# Reading a minibinder's interface with an anti-sigma factor

The surface we are looking at is mostly helical: an acidic stretch on one side, a largely hydrophobic ridge beside it, and mixed charges at one end. It belongs to an anti-sigma factor from Acidimicrobiales, possibly a single domain, and a helical minibinder of 70 residues covers it.

The target: MTAERTTPSTPAAVSADRAATVTLVVPADVRYFRSVRLAVGGLATLVGFDVEAIDDLRIGVDELCGALAEAGDGSDLTFHIETRVGESIRIAGRAPSGSGTPDADRSSFSHQILSVVADAHALDVDGPELSCWLERALADPETGS

The starting binder: MRRIRRELREVRRRSSRRAFRIFYRQLRREYEKIEPKGRELGMSDEEILEEAFRRLERMGIYEIIEEESQ

Modelled complex:
């Protein structure tokens, strides 16, 4: 007997309707980091972040871009920016790793900044690929902390 | 490193958007100036960061931030 499951439509399907991903590829060149900042600014506005949070997110973008460009091999930086309107933003970046081994001590500046401007973040090396991200949720306006 | 994180959070909390952006850019700029020589001299990243903060203090950046945050 085939299980009839009424696999219930999951809340994930409803969440997916409000979720979107924008992919952006930019040169590993500081002149193009502003393009990522502008994209994030517009997407964060769409999500509902206030101007202070948007400035924080743009600072986070600078740190992600710098980390990828410094440790990368000069290839383009690829960003996936995931938004959930009214809820959150996640900014993830990737680039091929350069020939040098990233020094964990050298990334501590970025970790300190990211810990202040984002709810969570990571700076990782996965074999030949650098991977970094940050995420931030809208503050709950009802229940102040 | 937790002291550095605490200091950054306090600066963020006290600062306007523009003031914190100024602070961040100056801090990164000083960090990048110190880093090459600092690493050659055996300084840890924490020590380099601490020197960057001291430079910002000597440069009057905290006073500028205070004025911009009004």
């Amino acid at each position: 007997m085939t299980a009839e499951r009424t696999t219930p439509s999951t809340p994930a399907a409803v969440s997916a309707d409000r979720a979107a991903t924008v992919t952006l590829v930019v040169p590993a060149d500081v002149r193009y980091f502003r393009s990522v900042r502008l994209a994030v600014g517009g997407l964060a506005t769409l999500v509902g972040f206030d101007v202070e949070a948007i400035d924080d997110l743009r600072i986070g973008v600078d740190e992600l871009c710098g980390a990828l460009a410094e440790a990368g091999d000069g290839s383009d930086l690829t960003f996936h920016i995931e938004t959930r309107v009214g809820e959150s933003i996640r900014i993830a970046g990737r680039a091929p790793s350069g020939s040098g081994t990233p020094d964990a001590d050298r990334s501590s500046f970025s970790h300190q900044i990211l810990s202040v401007v984002a709810d969570a973040h990571a700076l990782d090396v996965d074999g030949p690929e650098l991977s970094c991200w940050l995420e931030r949720a809208l503050a709950d306006p009802e229940t102040g902390s | 490193m937790r002291r550095i994180r605490r200091e950054l959070r306090e600066v963020r909390r006290r600062s306007s958007r523009r003031a914190f952006r100024i602070f961040y850019r100056q801090l990164r700029r000083e960090y990048e100036k110190i880093e090459p020589k600092g690493r050659e001299l055996g300084m840890s990243d924490e020590e380099i960061l601490e020197e960057a903060f001291r430079r910002l203090e000597r440069m009057g950046i905290y006073e500028i931030i205070e004025e911009e945050s009004q």

Every structure and outcome here is computed, so what I say about binding reflects predicted interface quality, untested by experiment.

Each mutant is made from, and compared with, the best design so far, which we call the parent. Substituted residues always belong to the binder, and the partners they touch belong to the target.

## Around the target's Q112 and F109

We begin with R5E/L49M. In helix 1, R5 hydrogen-bonds to Q112 and S115; in helix 3, L49 rests on F109. The mutant is predicted to bind far worse. M49 still meets F109, but E5 only grazes Q112, and the binder's L8 leaves the target's I113. A looser helix 1 may contribute, though we cannot blame either substitution alone.

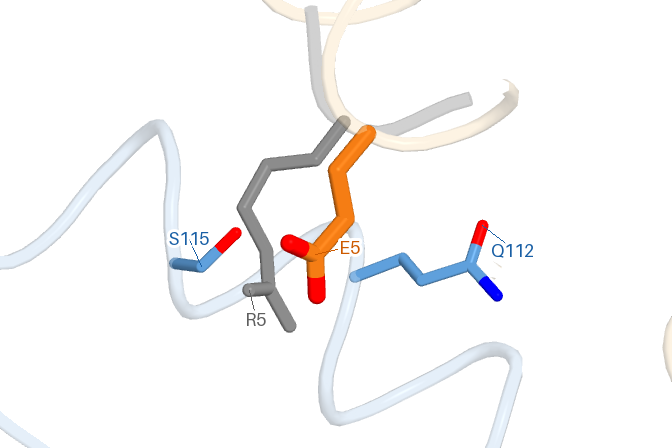
R5E beside the target's Q112 and S115, with the old side chain gray, the new one orange and target residues blue. Dashes in these pictures mark polar contacts in a single prediction; a bond that most other predictions lack is treated as absent in the text.

Now take R2N/Y31F. R2 has no steady partner, while Y31, in helix 2, lies against F109. The modelled interface deteriorates sharply. Yet F31 keeps that contact, N2 remains free, and the binder's R28 even gains a hydrogen bond to the target's S110. The contacts don't explain this one.

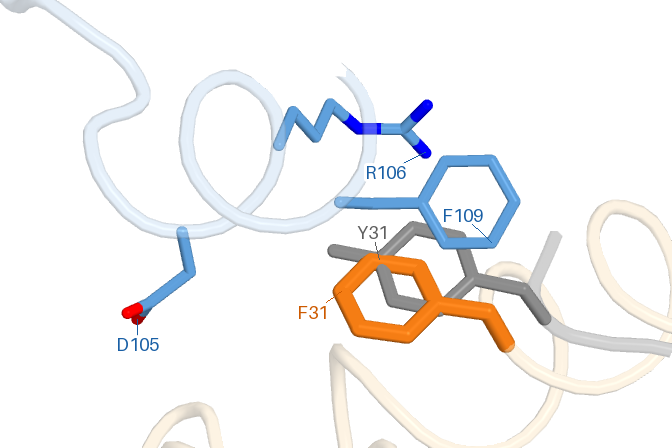
Y31F with the target's D105, R106 and F109.

## The acidic stretch and its flanks

In I4V/R17G, I4 only brushes Q112, whereas R17, early in helix 2, lies along V51, E52 and D55 and forms a salt bridge with D55. This mutant is predicted to bind better and becomes the parent. V4 has no steady contact, G17 hydrogen-bonds to E52 through its backbone, and the binder's F20 now reaches the target's V116. Shedding the long side chain may let helix 2 settle closer, although the two substitutions are not tested separately.

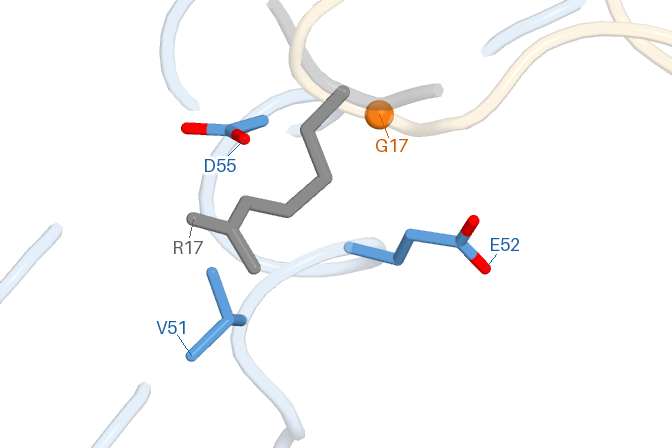
R17G with the target's V51, E52 and D55.

Next is S16Q/R18K/D45E/L49V. S16 and R18 skim E52 and D55 respectively; D45, in helix 3, leans on D105 and hydrogen-bonds to S108; L49 sits on F109. Predicted binding is worse. Q16 and K18 find no steady partner, and the binder's R5 loses its hydrogen bonds. E45 bonds to F109's backbone but brings its charge close to D105, while the shorter V49 hardly reaches F109. Repulsion and thinner packing are plausible costs.

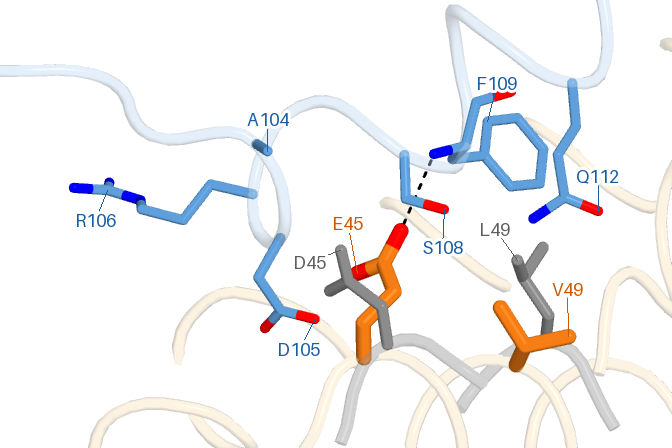
D45E and L49V near the target's D105, S108, F109 and Q112.

Consider R12N/S16L/F20W/Y31K. R12, in helix 1, pairs with D56 and lies against V116; S16 skims E52; F20 covers I59 and V116; Y31 meets F109. The modelled interface deteriorates drastically, leaving no reliable pose to inspect. Losing a salt bridge while changing two aromatic contacts is probably too much at once.

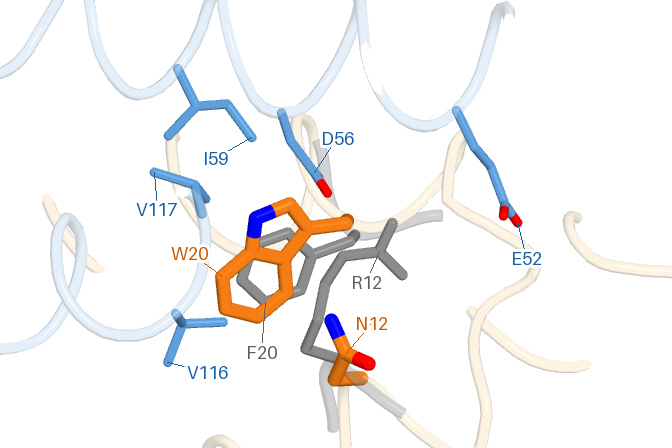
R12N and F20W, laid onto the parent's pose, near the target's D56, I59 and V116.

R5E/Y24D replaces the arginine bonded to Q112 and S115, along with a helix 2 tyrosine that touches I59, F109 and I113 and hydrogen-bonds to E63. The mutant is predicted to bind much worse, and its placement is uncertain. I suspect Y24D, since aspartate would remove a ring from hydrophobic surroundings and put negative charge near E63.

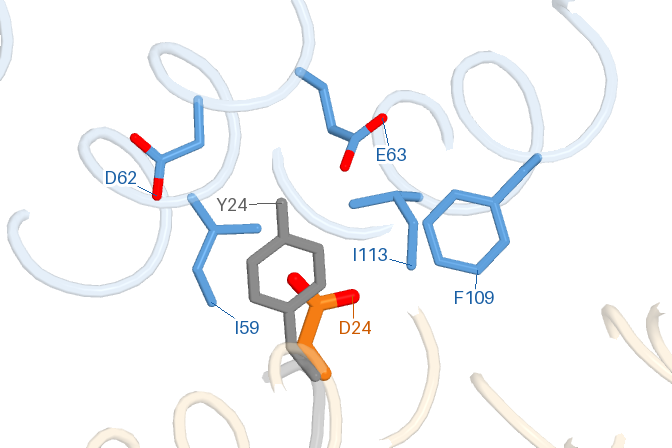
Y24D, laid onto the parent's pose, among the target's I59, E63, F109 and I113.

With R5K/R21Q, we change R5's link to Q112 and S115 and R21's salt bridge from helix 2 to D55. Here the modelled interface deteriorates. K5 makes only glancing contact, and Q21 rests on D55 and I59 without an ion pair. The acidic stretch may prefer a positive partner, but the two effects are entangled.

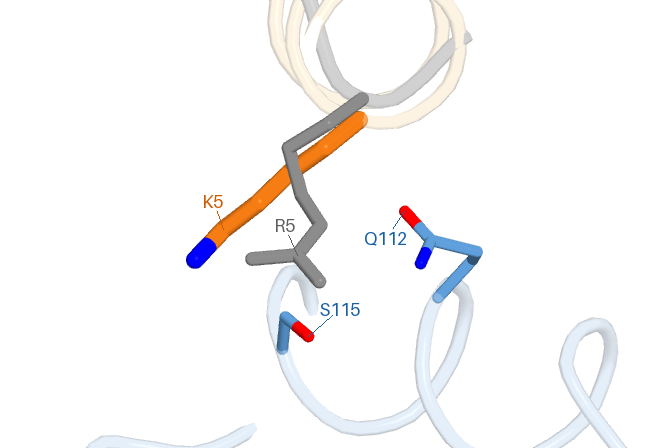
R5K beside the target's Q112 and S115.

In R12Y/L27M/R39Y/D45H, the old R12 pairs with D56, L27 touches F109, R39 contacts D105 and R106, and D45 bonds to S108. Binding is predicted to be far worse, and the binder shifts. Y12 lands on D55, R58 and I59, and H45 on Q112; M27 keeps F109, while Y39 has no steady partner. The R12 salt bridge may help hold the binder in register.

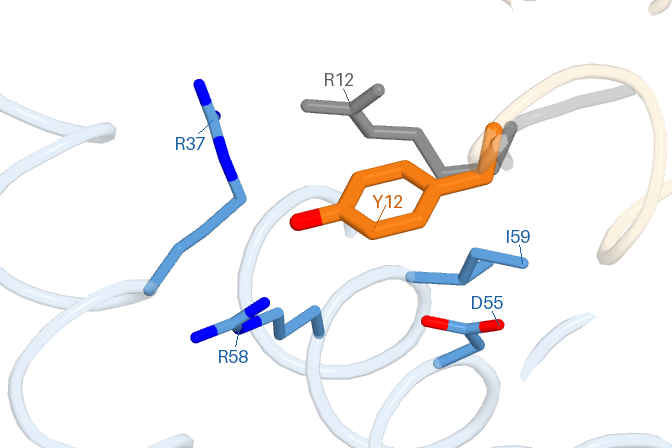
R12Y with the target's D55, R58 and I59, the old binder laid onto the new pose.

What about R9E/R21D/L27A/E35D? R9 lightly touches S115 and V116, R21 pairs with D55, L27 lies on F109, and E35 grazes R106. The modelled interface deteriorates severely, with no dependable pose. An aspartate facing D55 would turn attraction into repulsion, and alanine would cover less of F109; either could contribute.

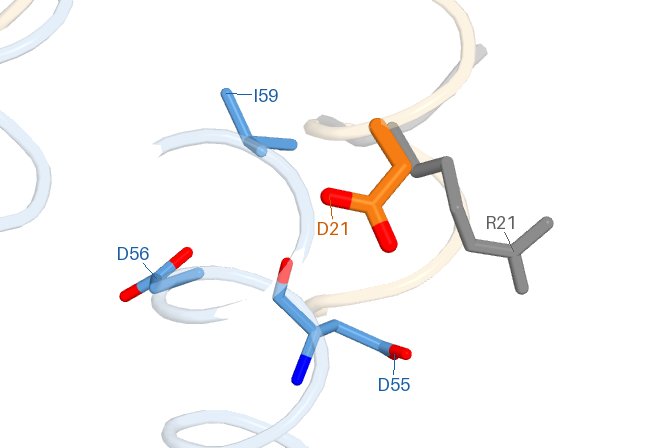
R21D, laid onto the parent's pose, near the target's D55, D56 and I59.

G17R/F20V/R21I/R28L runs along helix 2. G17 bonds to E52, F20 covers I59 and V116, R21 pairs with D55, and R28 pairs with E63 while lying against F109. This mutant is predicted to bind far worse and cannot be placed with confidence. Restoring arginine at 17 apparently cannot offset a lost ring and lost charges at 21 and 28.

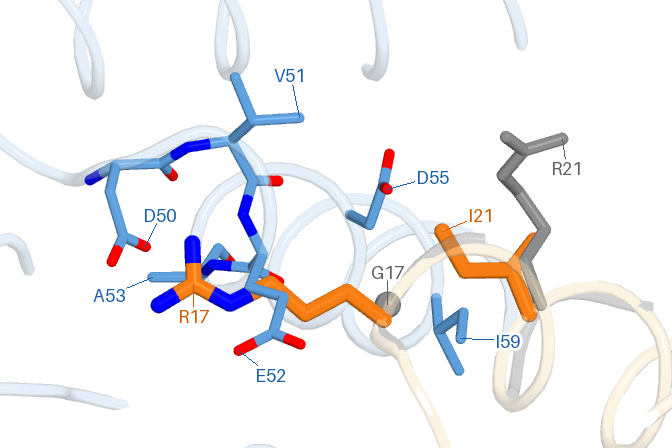
R21I and G17R, laid onto the parent's pose, near the target's E52, D55 and I59.

## Beside the target's D105 and R106

E35L/D45A replaces two acids: E35, which grazes R106, and D45, which sits against D105 and bonds to S108. The modelled interface improves, and both substitutions carry forward. L35 lies across D105 and R106, and A45 touches D105. The binder's Y31 gains a hydrogen bond to the backbone of the target's D105, and the binder's E32 forms a salt bridge with the target's R106. Less negative charge near D105, with added nonpolar packing, plausibly outweighs the lost bond to S108.

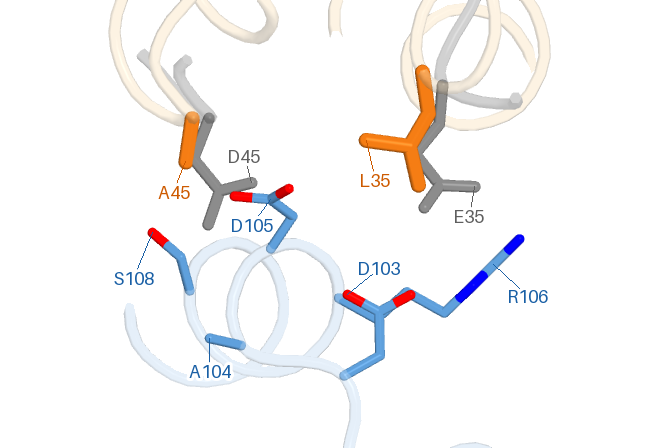
D45A and E35L around the target's D105, R106 and S108.

## Along the hydrophobic ridge

Back on helix 1, we have V4E/L8F. V4 brushes Q112, and L8 nestles among Q112, I113 and V116. The mutant is predicted to bind much worse. E4 still only brushes Q112, F8 loses V116, and the binder's R5 and L49 give up their hydrogen bond and packing, respectively, with Q112. A rigid ring may fit this spot less well than leucine.

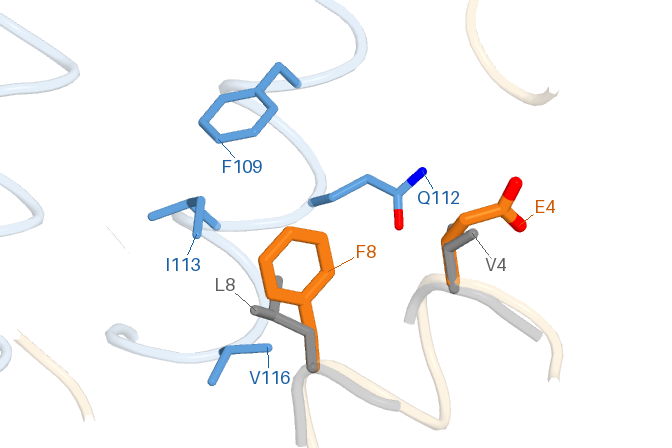
L8F and V4E with the target's Q112, I113 and V116.

In R5I/L49I, R5 starts out bonded to Q112 and S115, and L49 touches F109 and Q112. Predicted binding is about the same, so the parent stays. I5 rests on Q112, as the binder's V4 now does, and I49 keeps F109. Packing may compensate, which suggests that R5's hydrogen bonds are dispensable here.

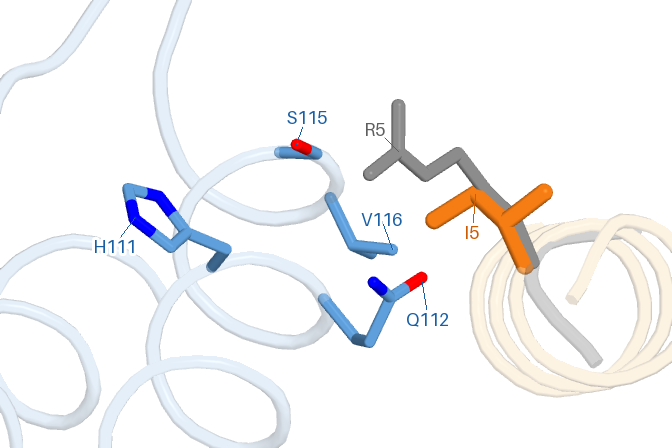
R5I near the target's Q112, S115 and V116.

R9K/F20R alters R9, now bonded to the backbone of S115, and F20, which lies on I59. The modelled interface deteriorates greatly. K9 just grazes V116. R20 forms salt bridges with E52 and D56 but leaves I59, and the binder's Y24 loses the target's E63. New ion pairs seem a poor exchange for hydrophobic packing at this position.

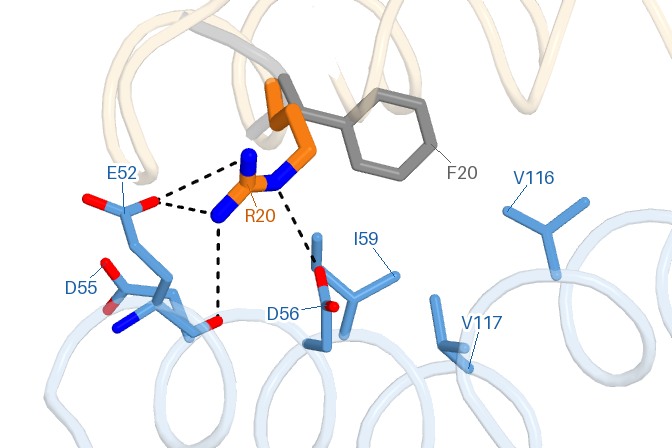
R20, from the substitution F20R, among the target's E52, D56 and I59.

Now R5E/V11I/K37E/F53M. Only R5, bonded to Q112 and S115, has steady target contacts. The modelled interface scores essentially level with the parent, which we keep. E5 makes only light contact, the other three remain away from the target, and the binder's L8 loses its packing. The contacts don't explain this tolerance, but they caution us against blaming R5E alone for the earlier losses.

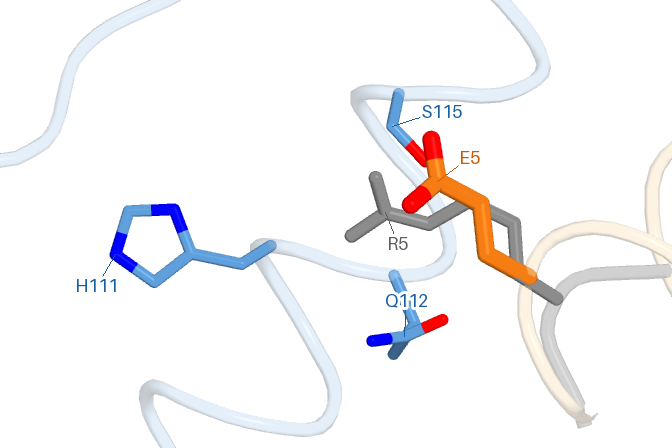
R5E with the target's H111, Q112 and S115.

## Helix 2 across E63 and F109

F20M/R28M puts methionine in place of the ring on I59 and of the arginine spanning E63 and F109. Binding is predicted to be far worse, and no trustworthy pose emerges. Methionine is hydrophobic, but it offers neither a flat ring nor a charge for E63, and either may be missed.

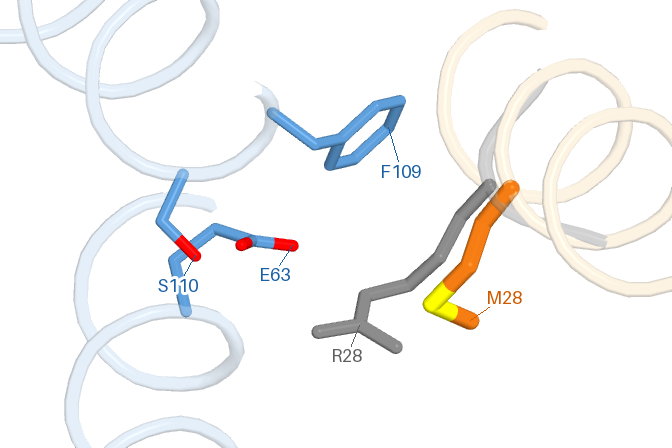
R28M, laid onto the parent's pose, by the target's E63, F109 and S110.

In R21V/R28Y, R21 by now only skims I59, while R28 still pairs with E63 and lies on F109. The modelled interface deteriorates steeply, again without a reliable pose. Every mutant replacing R28 has fared this way, which points toward its salt bridge, though none changes it alone.

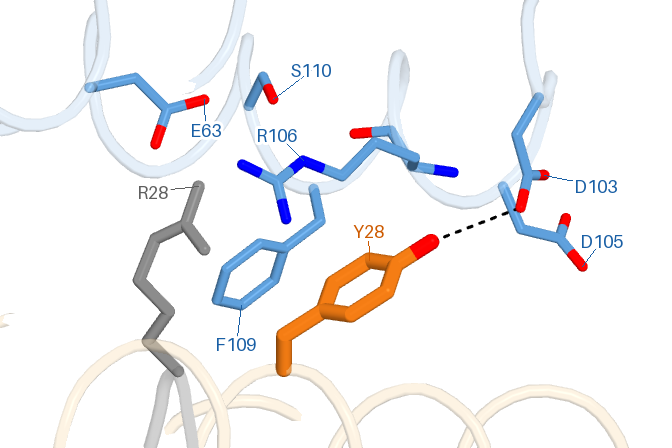
R28Y with the target's E63, R106 and F109.

R2N/Y31F/L49M/E68I changes R2 and E68, neither with a steady partner; Y31, which bonds to D105's backbone and touches F109; and L49, which lies on F109 and Q112. The mutant is predicted to bind better and becomes the parent. F31 gives up the hydrogen bond but spreads over D105, R106 and F109. M49 keeps both partners, N2 grazes Q112, and I68 stays clear. The binder's R18 also gains a backbone hydrogen bond to the target's D55.

Notice that R2N, Y31F and L49M all appeared in earlier mutants with much worse predictions. Perhaps the remodelled neighborhood around L35 and A45 now accommodates phenylalanine, but no single substitution earns the credit.

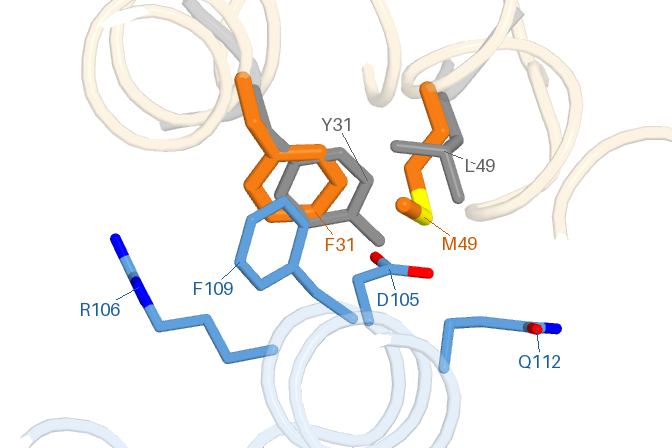
Y31F and L49M with the target's D105, R106, F109 and Q112.

## What this surface asks of a binder

That mutant is the best overall. It carries R2N/I4V/R17G/Y31F/E35L/D45A/L49M/E68I, has a confidently modelled interface, and is predicted to bind far better than the starting design.

Its sequence: MNRVRRELREVRRRSSGRAFRIFYRQLRREFEKILPKGRELGMSAEEIMEEAFRRLERMGIYEIIEEISQ

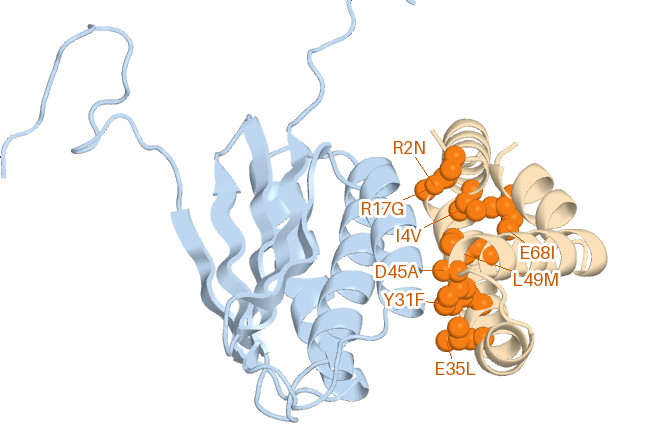
The final complex, with the target pale blue, the binder pale orange and side chains that differ from the start as orange spheres.

Most of these lessons come from combined substitutions, so hold them loosely. The predictions favor hydrophobic cover for the target's I59, F109, I113 and V116: leucine at binder positions 8 and 27, aromatic rings at 20, 24 and 31, and methionine or a similar side chain at 49. They favor arginines at 12 and 28, and probably 21, facing the target's D56, E63 and D55 respectively, with Y24 also bonding to E63.

Glycine suits binder position 17, where the backbone meets the target's E52. Beside the target's D105 and R106, the predictions favor leucine at 35 and alanine at 45, with the binder's E32 answering R106. Position 5 can be forgiving, depending on the parent.

What they disfavor is acid facing the target's D55, E63 or D105, a ring at binder position 8, and giving up the rings at 20 and 24, even when a new salt bridge is on offer.